Q: The target is an ASCH domain-containing protein from Hyphomicrobiales: MRVISVWNPYASLLVHGHKLVETRGFPAPKGLIGQRIGIASTKIVRPEQRDAMKDPVFARYYFETNLPRDIEELPNGYLLGTVLLHSCEPISEEDLEDVTEEEKVYGWWTEGRYAWRVREPDAFDDPVPVRGAQGIWTLPDAVVLPFPRTQAA

The starting minibinder is: MRPLTSEAAVVEFIEELKAAARRQIREKYGEGRPLPDLSNEDLADAAEAELKKSGAGRTPEAISQAVLEAVIETQFEDPENRAAFRAAVERDLQ

In silico complex, binder last:
């Protein structure tokens, strides 16, 4: 399984389905489109992450998620879950007009960056501790994944 | 920056930068940490995005700079690792 490293709270917002678009400065690898990818939170919490959570517009939307409001209470340095990477498009001026305020405050929406649109979020009940790579990487085979709860059908 | 005048030169530079990124990650974190695993095609696509964003045109030097920026952005999440990598490349691979 391929995994991307994401700063909290954005990593948690993705796997819990509050954030539907990951914004990056580069296009998603073509082989990942239509695939489930893992979302891993970075271990070190940076001042930029804390500053983002203090923004009043961010806080208004984040408050409604019921996620921990103290970033230290989020799982940092964990594989949090998976999402389906549905599509990747360059961000256009037209996209900026249609982006919700919530998605704007959860991302970096600038022309020339890329919108990685995700679906079918699956947050693990028990996040898995990982020593993840920077960027995009492959989960080691030794890491045991929680199976989807619906598998019993 | 090294001027890149052919697709073969671009691929070679991508391979050099991937190897340098892997060395830096191994030196800092040891052998047990997973490495970034993007293909040369994925990195070339990222470099094209950087080149368009820069507005610098398609000179050989602008292409090499775009490749460097693509590797930095795709291989590293932490600002200090990005800065260290940039400095190492400017010192060793120019």
């Amino acid at each position: 399984m391929r995994v991307i490293s994401v700063w909290n709270p954005y990593a948690s917002l993705l796997v819990h389905g509050h954030k539907l678009v990951e914004t990056r400065g580069f296009p998603a690898p073509k082989g990942l489109i239509g695939q489930r990818i893992g979302i891993a939170s970075t271990k070190i919490v940076r001042p930029e992450q804390r500053d983002a959570m203090k923004d009043p517009v961010f806080a208004r939307y984040y408050f409604e998620t019921n996620l921990p409001r103290d970033i230290e209470e989020l799982p940092n340095g964990y594989l949090l879950g998976t999402v389906l990477l549905h599509s990747c498009e360059p961000i256009s001026e037209e996209d900026l007009e249609d982006v919700t305020e919530e998605e704007k405050v959860y991302g970096w929406w600038t022309e020339g960056r890329y919108a990685w649109r995700v679906r079918e979020p699956d947050a693990f009940d028990d996040p898995v501790p990982v020593r993840g790579a920077q960027g995009i990487w492959t989960l080691p085979d030794a890491v045991v994944l929680p199976f989807p709860r619906t598998q019993a059908a | 920056m090294r001027p890149l005048t052919s697709e073969a030169a671009v691929v070679e530079f991508i391979e050099e930068l991937k190897a340098a990124a892997r060395r830096q990650i191994r030196e800092k974190y040891g052998e047990g940490r997973p490495l970034p695993d993007l293909s040369n095609e994925d990195l070339a696509d990222a470099a094209e995005a950087e080149l368009k964003k820069s507005g610098a045109g398609r000179t050989p030097e602008a292409i090499s700079q775009a490749v460097l920026e693509a590797v930095i952005e795709t291989q590293f999440e932490d600002p200090e690792n990005r800065a260290a990598f940039r400095a190492a490349v400017e010192r060793d691979l120019q």

A: All structures and outcomes here are computed predictions, and none is confirmed by experiment.

Q: What does E50->D do in the binder's second helix?

A: The variant scores far below the starting design. E50 only grazes target G25, and with the shorter aspartate the model cannot place the binder confidently. So faint a contact does not explain the drop.

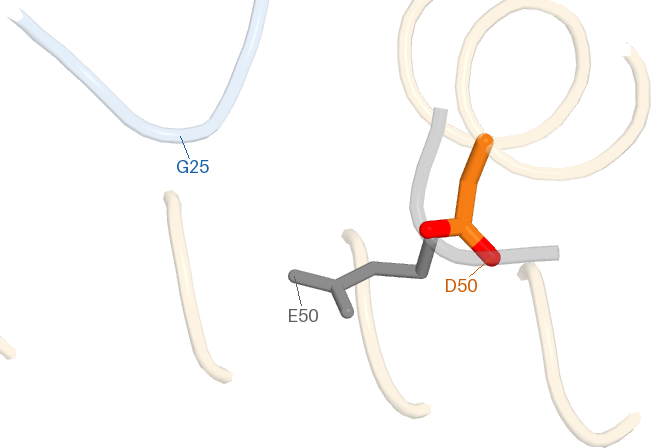
E50->D beside target G25, with the old side chain gray, the new one orange and the target blue. These views use one predicted model apiece and draw its polar contacts as dashes; the text follows the consensus of the predictions, so the two can differ.

Q: And D78->T, in the loop after helix 3?

A: Predicted affinity is much lower. D78 forms a salt bridge with target R46 and hydrogen bonds with target Q134, while threonine yields no reliable complex. It probably gives up the charge pairing without supplying anything in return.

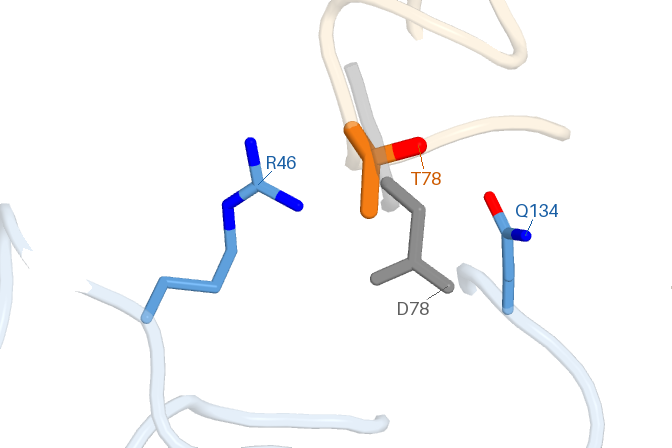
D78->T with target R46 and Q134.

Q: What about P36->V, in the loop before helix 2?

A: By the model, it is far less likely to bind. P36 brushes target Q134, I136 and W137, and with valine the binder's position is uncertain. Proline's rigidity may hold this loop in shape.

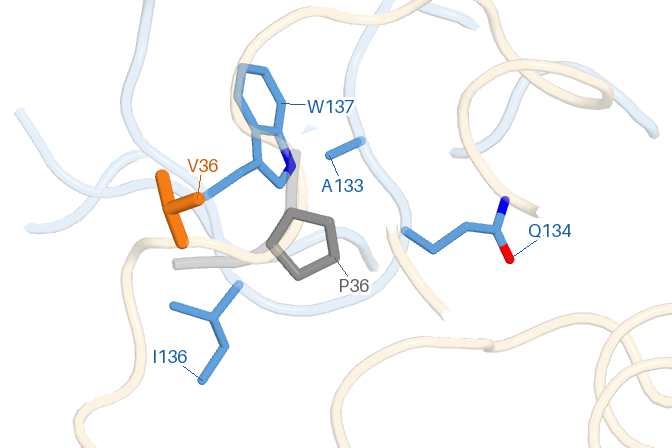
P36->V laid onto the parent's pose, with target A133, Q134, I136 and W137.

Q: How does D78->Y fare?

A: It scores above the starting design and becomes the parent. The salt bridge goes, as does binder P79's contact with target R46, but tyrosine lies against target T42, I44, R46 and Q134 and hydrogen bonds to the backbone of K43 and I44. That broader fit seems to outweigh the lost charge.

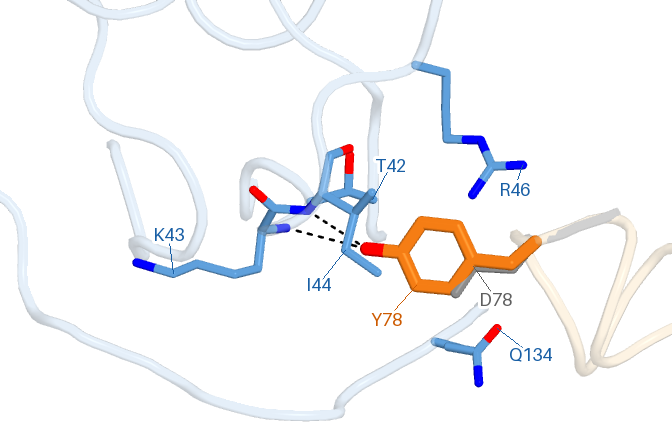
D78->Y with target T42, K43, I44, R46 and Q134.

Q: Next door, what does E77->S do?

A: Predicted affinity is lower than the parent's. Serine keeps the hydrogen bonds with target Q134 and G135, but loses the salt bridge to target R24 and the packing against S5 and G135. Glutamate's reach and charge probably both matter.

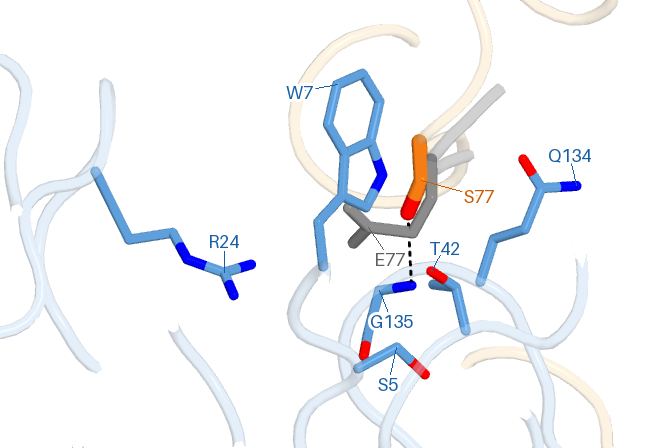
E77->S with target S5, W7, R24, T42, Q134 and G135.

Q: And Y78->K?

A: This variant scores far below the parent. Tyrosine's packing and hydrogen bonds give way to a complex the model cannot settle on. Lysine lacks the ring, and its positive charge may be unwelcome beside target R46.

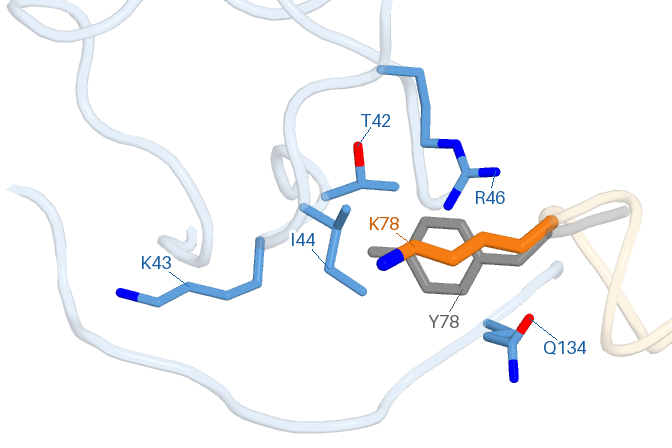
Y78->K laid onto the parent's pose, with target T42, K43, I44, R46 and Q134.

Q: What happens with A20->K in helix 1?

A: Predicted affinity is higher, so the parent now carries A20->K + D78->Y. Neither alanine nor lysine makes a lasting target contact here, and binder Y78 stops resting against target I44. The contacts do not account for the gain.

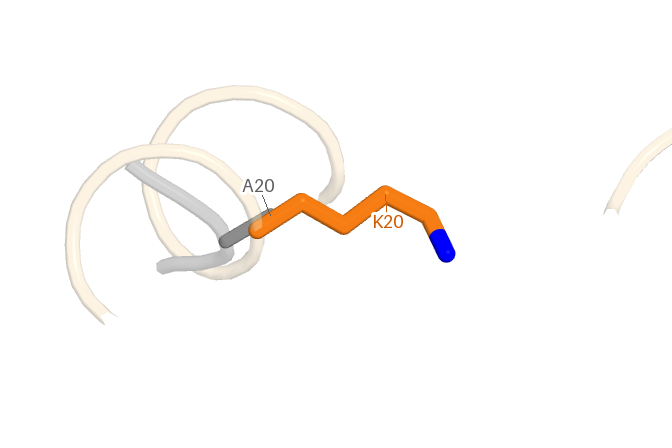
A20->K, with no target residue near enough to draw.

Q: What about Q75->F in helix 3?

A: The model makes it much less likely to bind. Q75 only skims target Q134, and phenylalanine leaves the binder without a dependable placement. The ring may fit poorly, or glutamine may support the local structure.

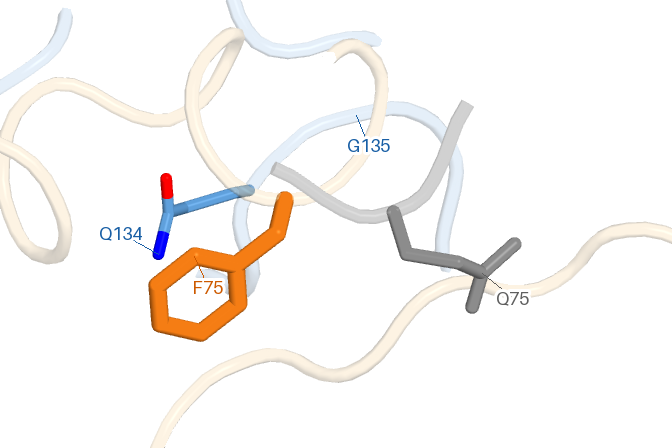
Q75->F laid onto the parent's pose, with target Q134 and G135.

Q: How does E77->S fare with K20 present?

A: It again scores below the parent, and again the salt bridge to target R24 disappears. Binder A49 gains contact with target P27, but hydrogen bonds from binder Y29 to target R131 and from binder E73 to target G25 are lost.

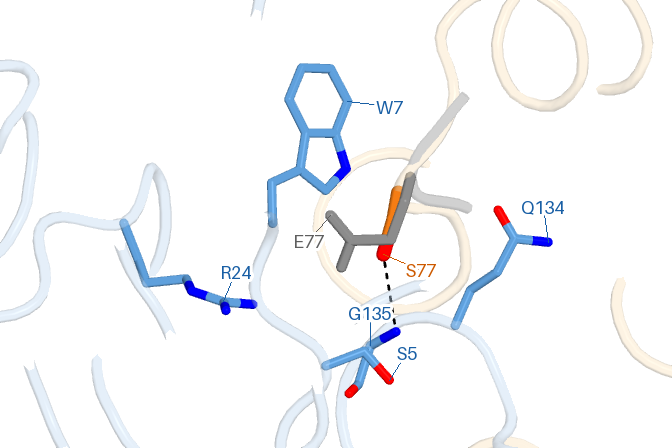
E77->S with target S5, W7, R24, Q134 and G135.

Q: And Q75->A?

A: Predicted affinity is far lower. Alanine keeps a marginal contact with target Q134 and brushes G135, while the same hydrogen bonds from binder Y29 and E73 vanish. Since a small and a large replacement both do badly, bulk alone is an unlikely cause, and glutamine may help position its neighbors.

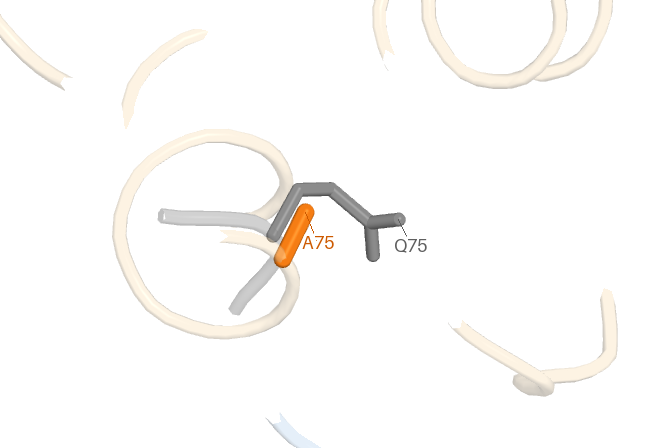
Q75->A, with no target residue within drawing range.

Q: What does A49->H do in helix 2?

A: It scores far below the parent. Histidine keeps alanine's packing against target Y114 and adds hydrogen bonds to it and to the target backbone at G25 and G112, while binder E73 loses its bond to G25. The new bonds may not repay the cost of fitting a larger side chain.

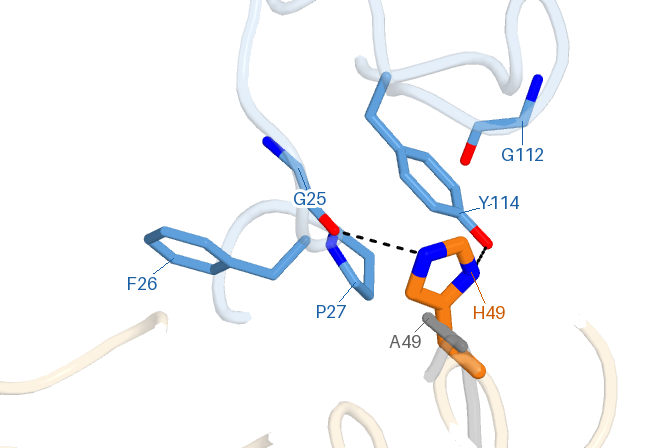
A49->H with target G25, F26, P27, G112 and Y114.

Q: What about Y29->D in helix 1?

A: Binding is far less likely, by the model. The backbone of Y29 hydrogen bonds to target R131, whereas aspartate holds no consistent contact. The ring perhaps steadies this part of the binder.

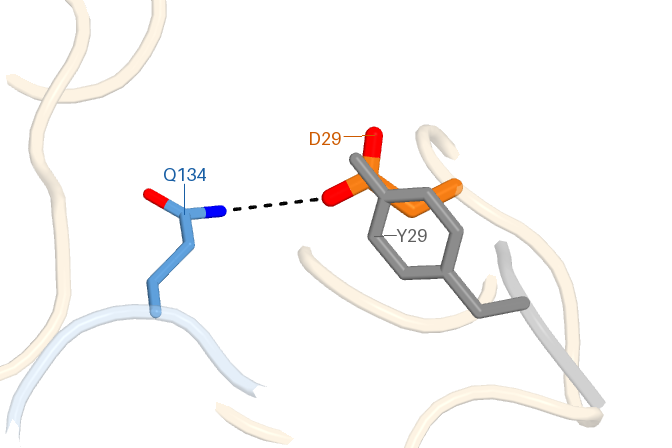
Y29->D with target Q134.

Q: And T74->F in helix 3?

A: Predicted affinity is much lower. Threonine sits against target F26, and phenylalanine also reaches target P29 and I136. However, binder D37 loses its salt bridge to target R2 and its packing against W137, and binder A49 shifts from target Y114 to P27. The ring appears to displace other contacts.

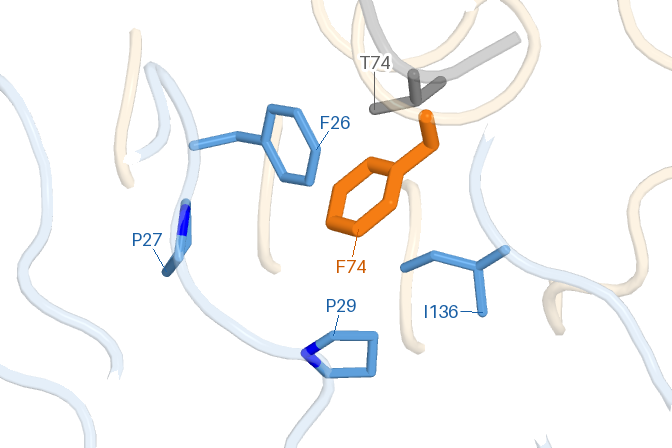
T74->F with target F26, P27, P29 and I136.

Q: How does T74->Y compare with the parent?

A: It too scores far below. Tyrosine meets target F26, P29 and I136 and hydrogen bonds with the backbone of P27 and I136, while binder E77 gains contact with target W7. Yet binder A49 shifts as before, and binder E73 and E77 lose their bonds to target G25 and G135, respectively. Both rings seem too bulky here.

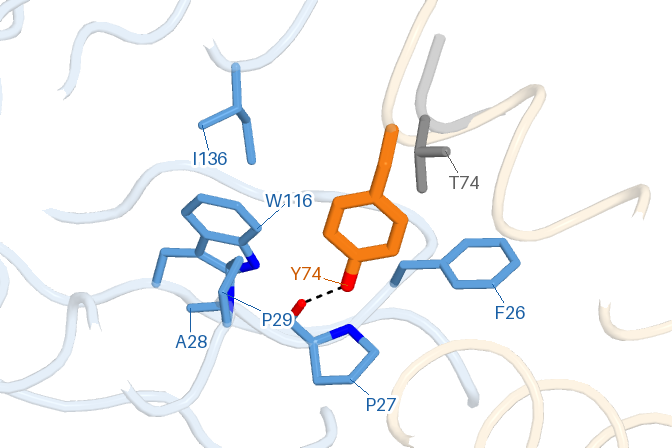
T74->Y with target F26, P27, A28, P29, W116 and I136.

Q: What happens with A49->L?

A: The variant is much less likely to bind, according to the model. Leucine retains target Y114 and adds P27, and binder P34 gains contact with target R131. Taken with histidine, this suggests that the position needs a small residue, although the contacts show no clear penalty.

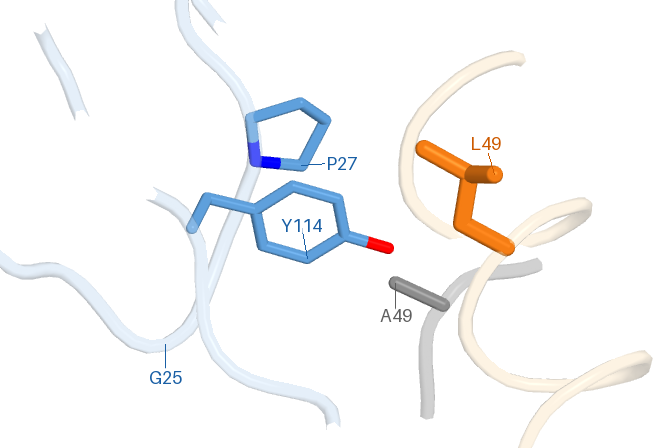
A49->L with target G25, P27 and Y114.

Q: What about L38->Y, in the loop before helix 2?

A: Predicted affinity is higher, and this variant becomes the parent. Leucine touches only target I136, while tyrosine spans F26, P29 and I136 and hydrogen bonds to the I136 backbone. Covering this nonpolar patch apparently outweighs losing binder P34's contact with target P140 and the backbone hydrogen bonds from binder Y29 and Y78 to target R131 and Q134.

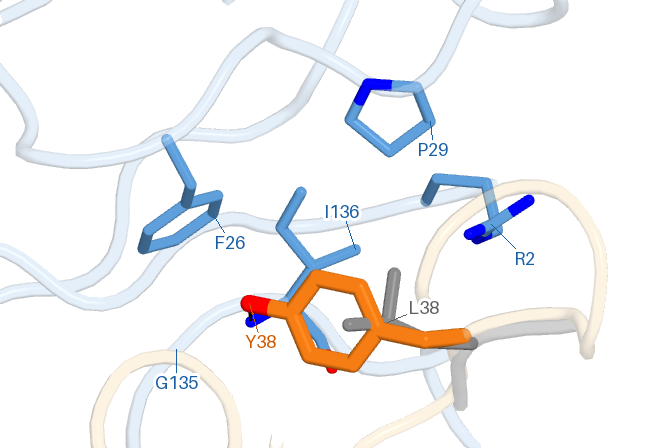
L38->Y with target R2, F26, P29, G135 and I136.

Q: And D37->A, beside it?

A: It scores below the parent. Alanine's backbone still bonds to target R2 and I136, and contact with target W137 remains. The salt bridge to R2 and the hydrogen bond to target T138 go with the carboxylate, which probably explains the decline.

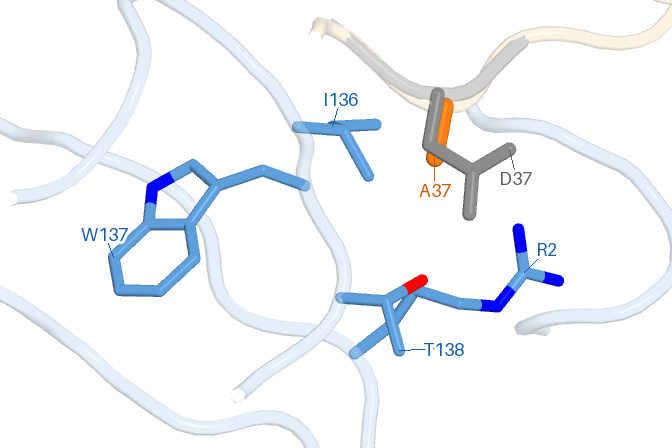
D37->A with target R2, I136, W137 and T138.

Q: Which design is best overall?

A: A20->K + L38->Y + D78->Y scores far above the start and has a confidently predicted interface. Its sequence is: MRPLTSEAAVVEFIEELKAKARRQIREKYGEGRPLPDYSNEDLADAAEAELKKSGAGRTPEAISQAVLEAVIETQFEYPENRAAFRAAVERDLQ

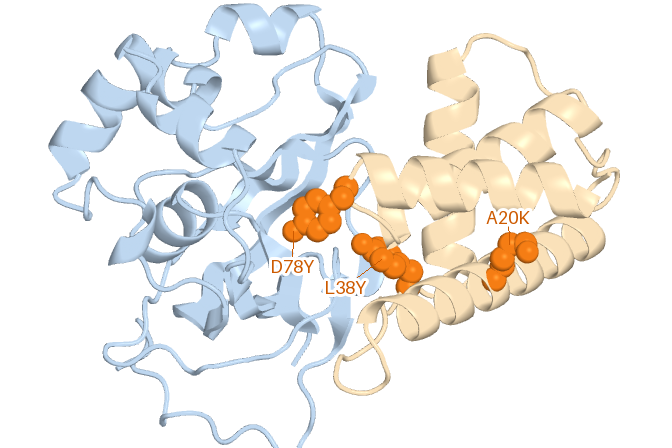
The final complex, with the target pale blue, the binder pale orange and side chains that differ from the start as orange spheres.

Q: What does this target want from a binder?

A: The predictions favor tyrosines on two binder loops. In the final design, Y38 covers target F26, P29 and I136, and Y78 lies against target W7, R46 and Q134. They also favor acids at binder 37, paired with target R2, and at 77, which pairs with target R24 in earlier parents and ends up hydrogen bonded to W7. Binder D45, E73 and E80 form salt bridges with target K30, R113 and R46, though no variant tests them. Lysine is preferred to alanine at binder 20, for no evident reason.

Within the binder, the model favors keeping A49 and T74 small and retaining Y29, P36, E50 and Q75 despite their sparse contacts. It disfavors threonine or lysine at 78, removing the acids at 37 and 77, and adding bulk at 49 or 74, even when that bulk makes new contacts.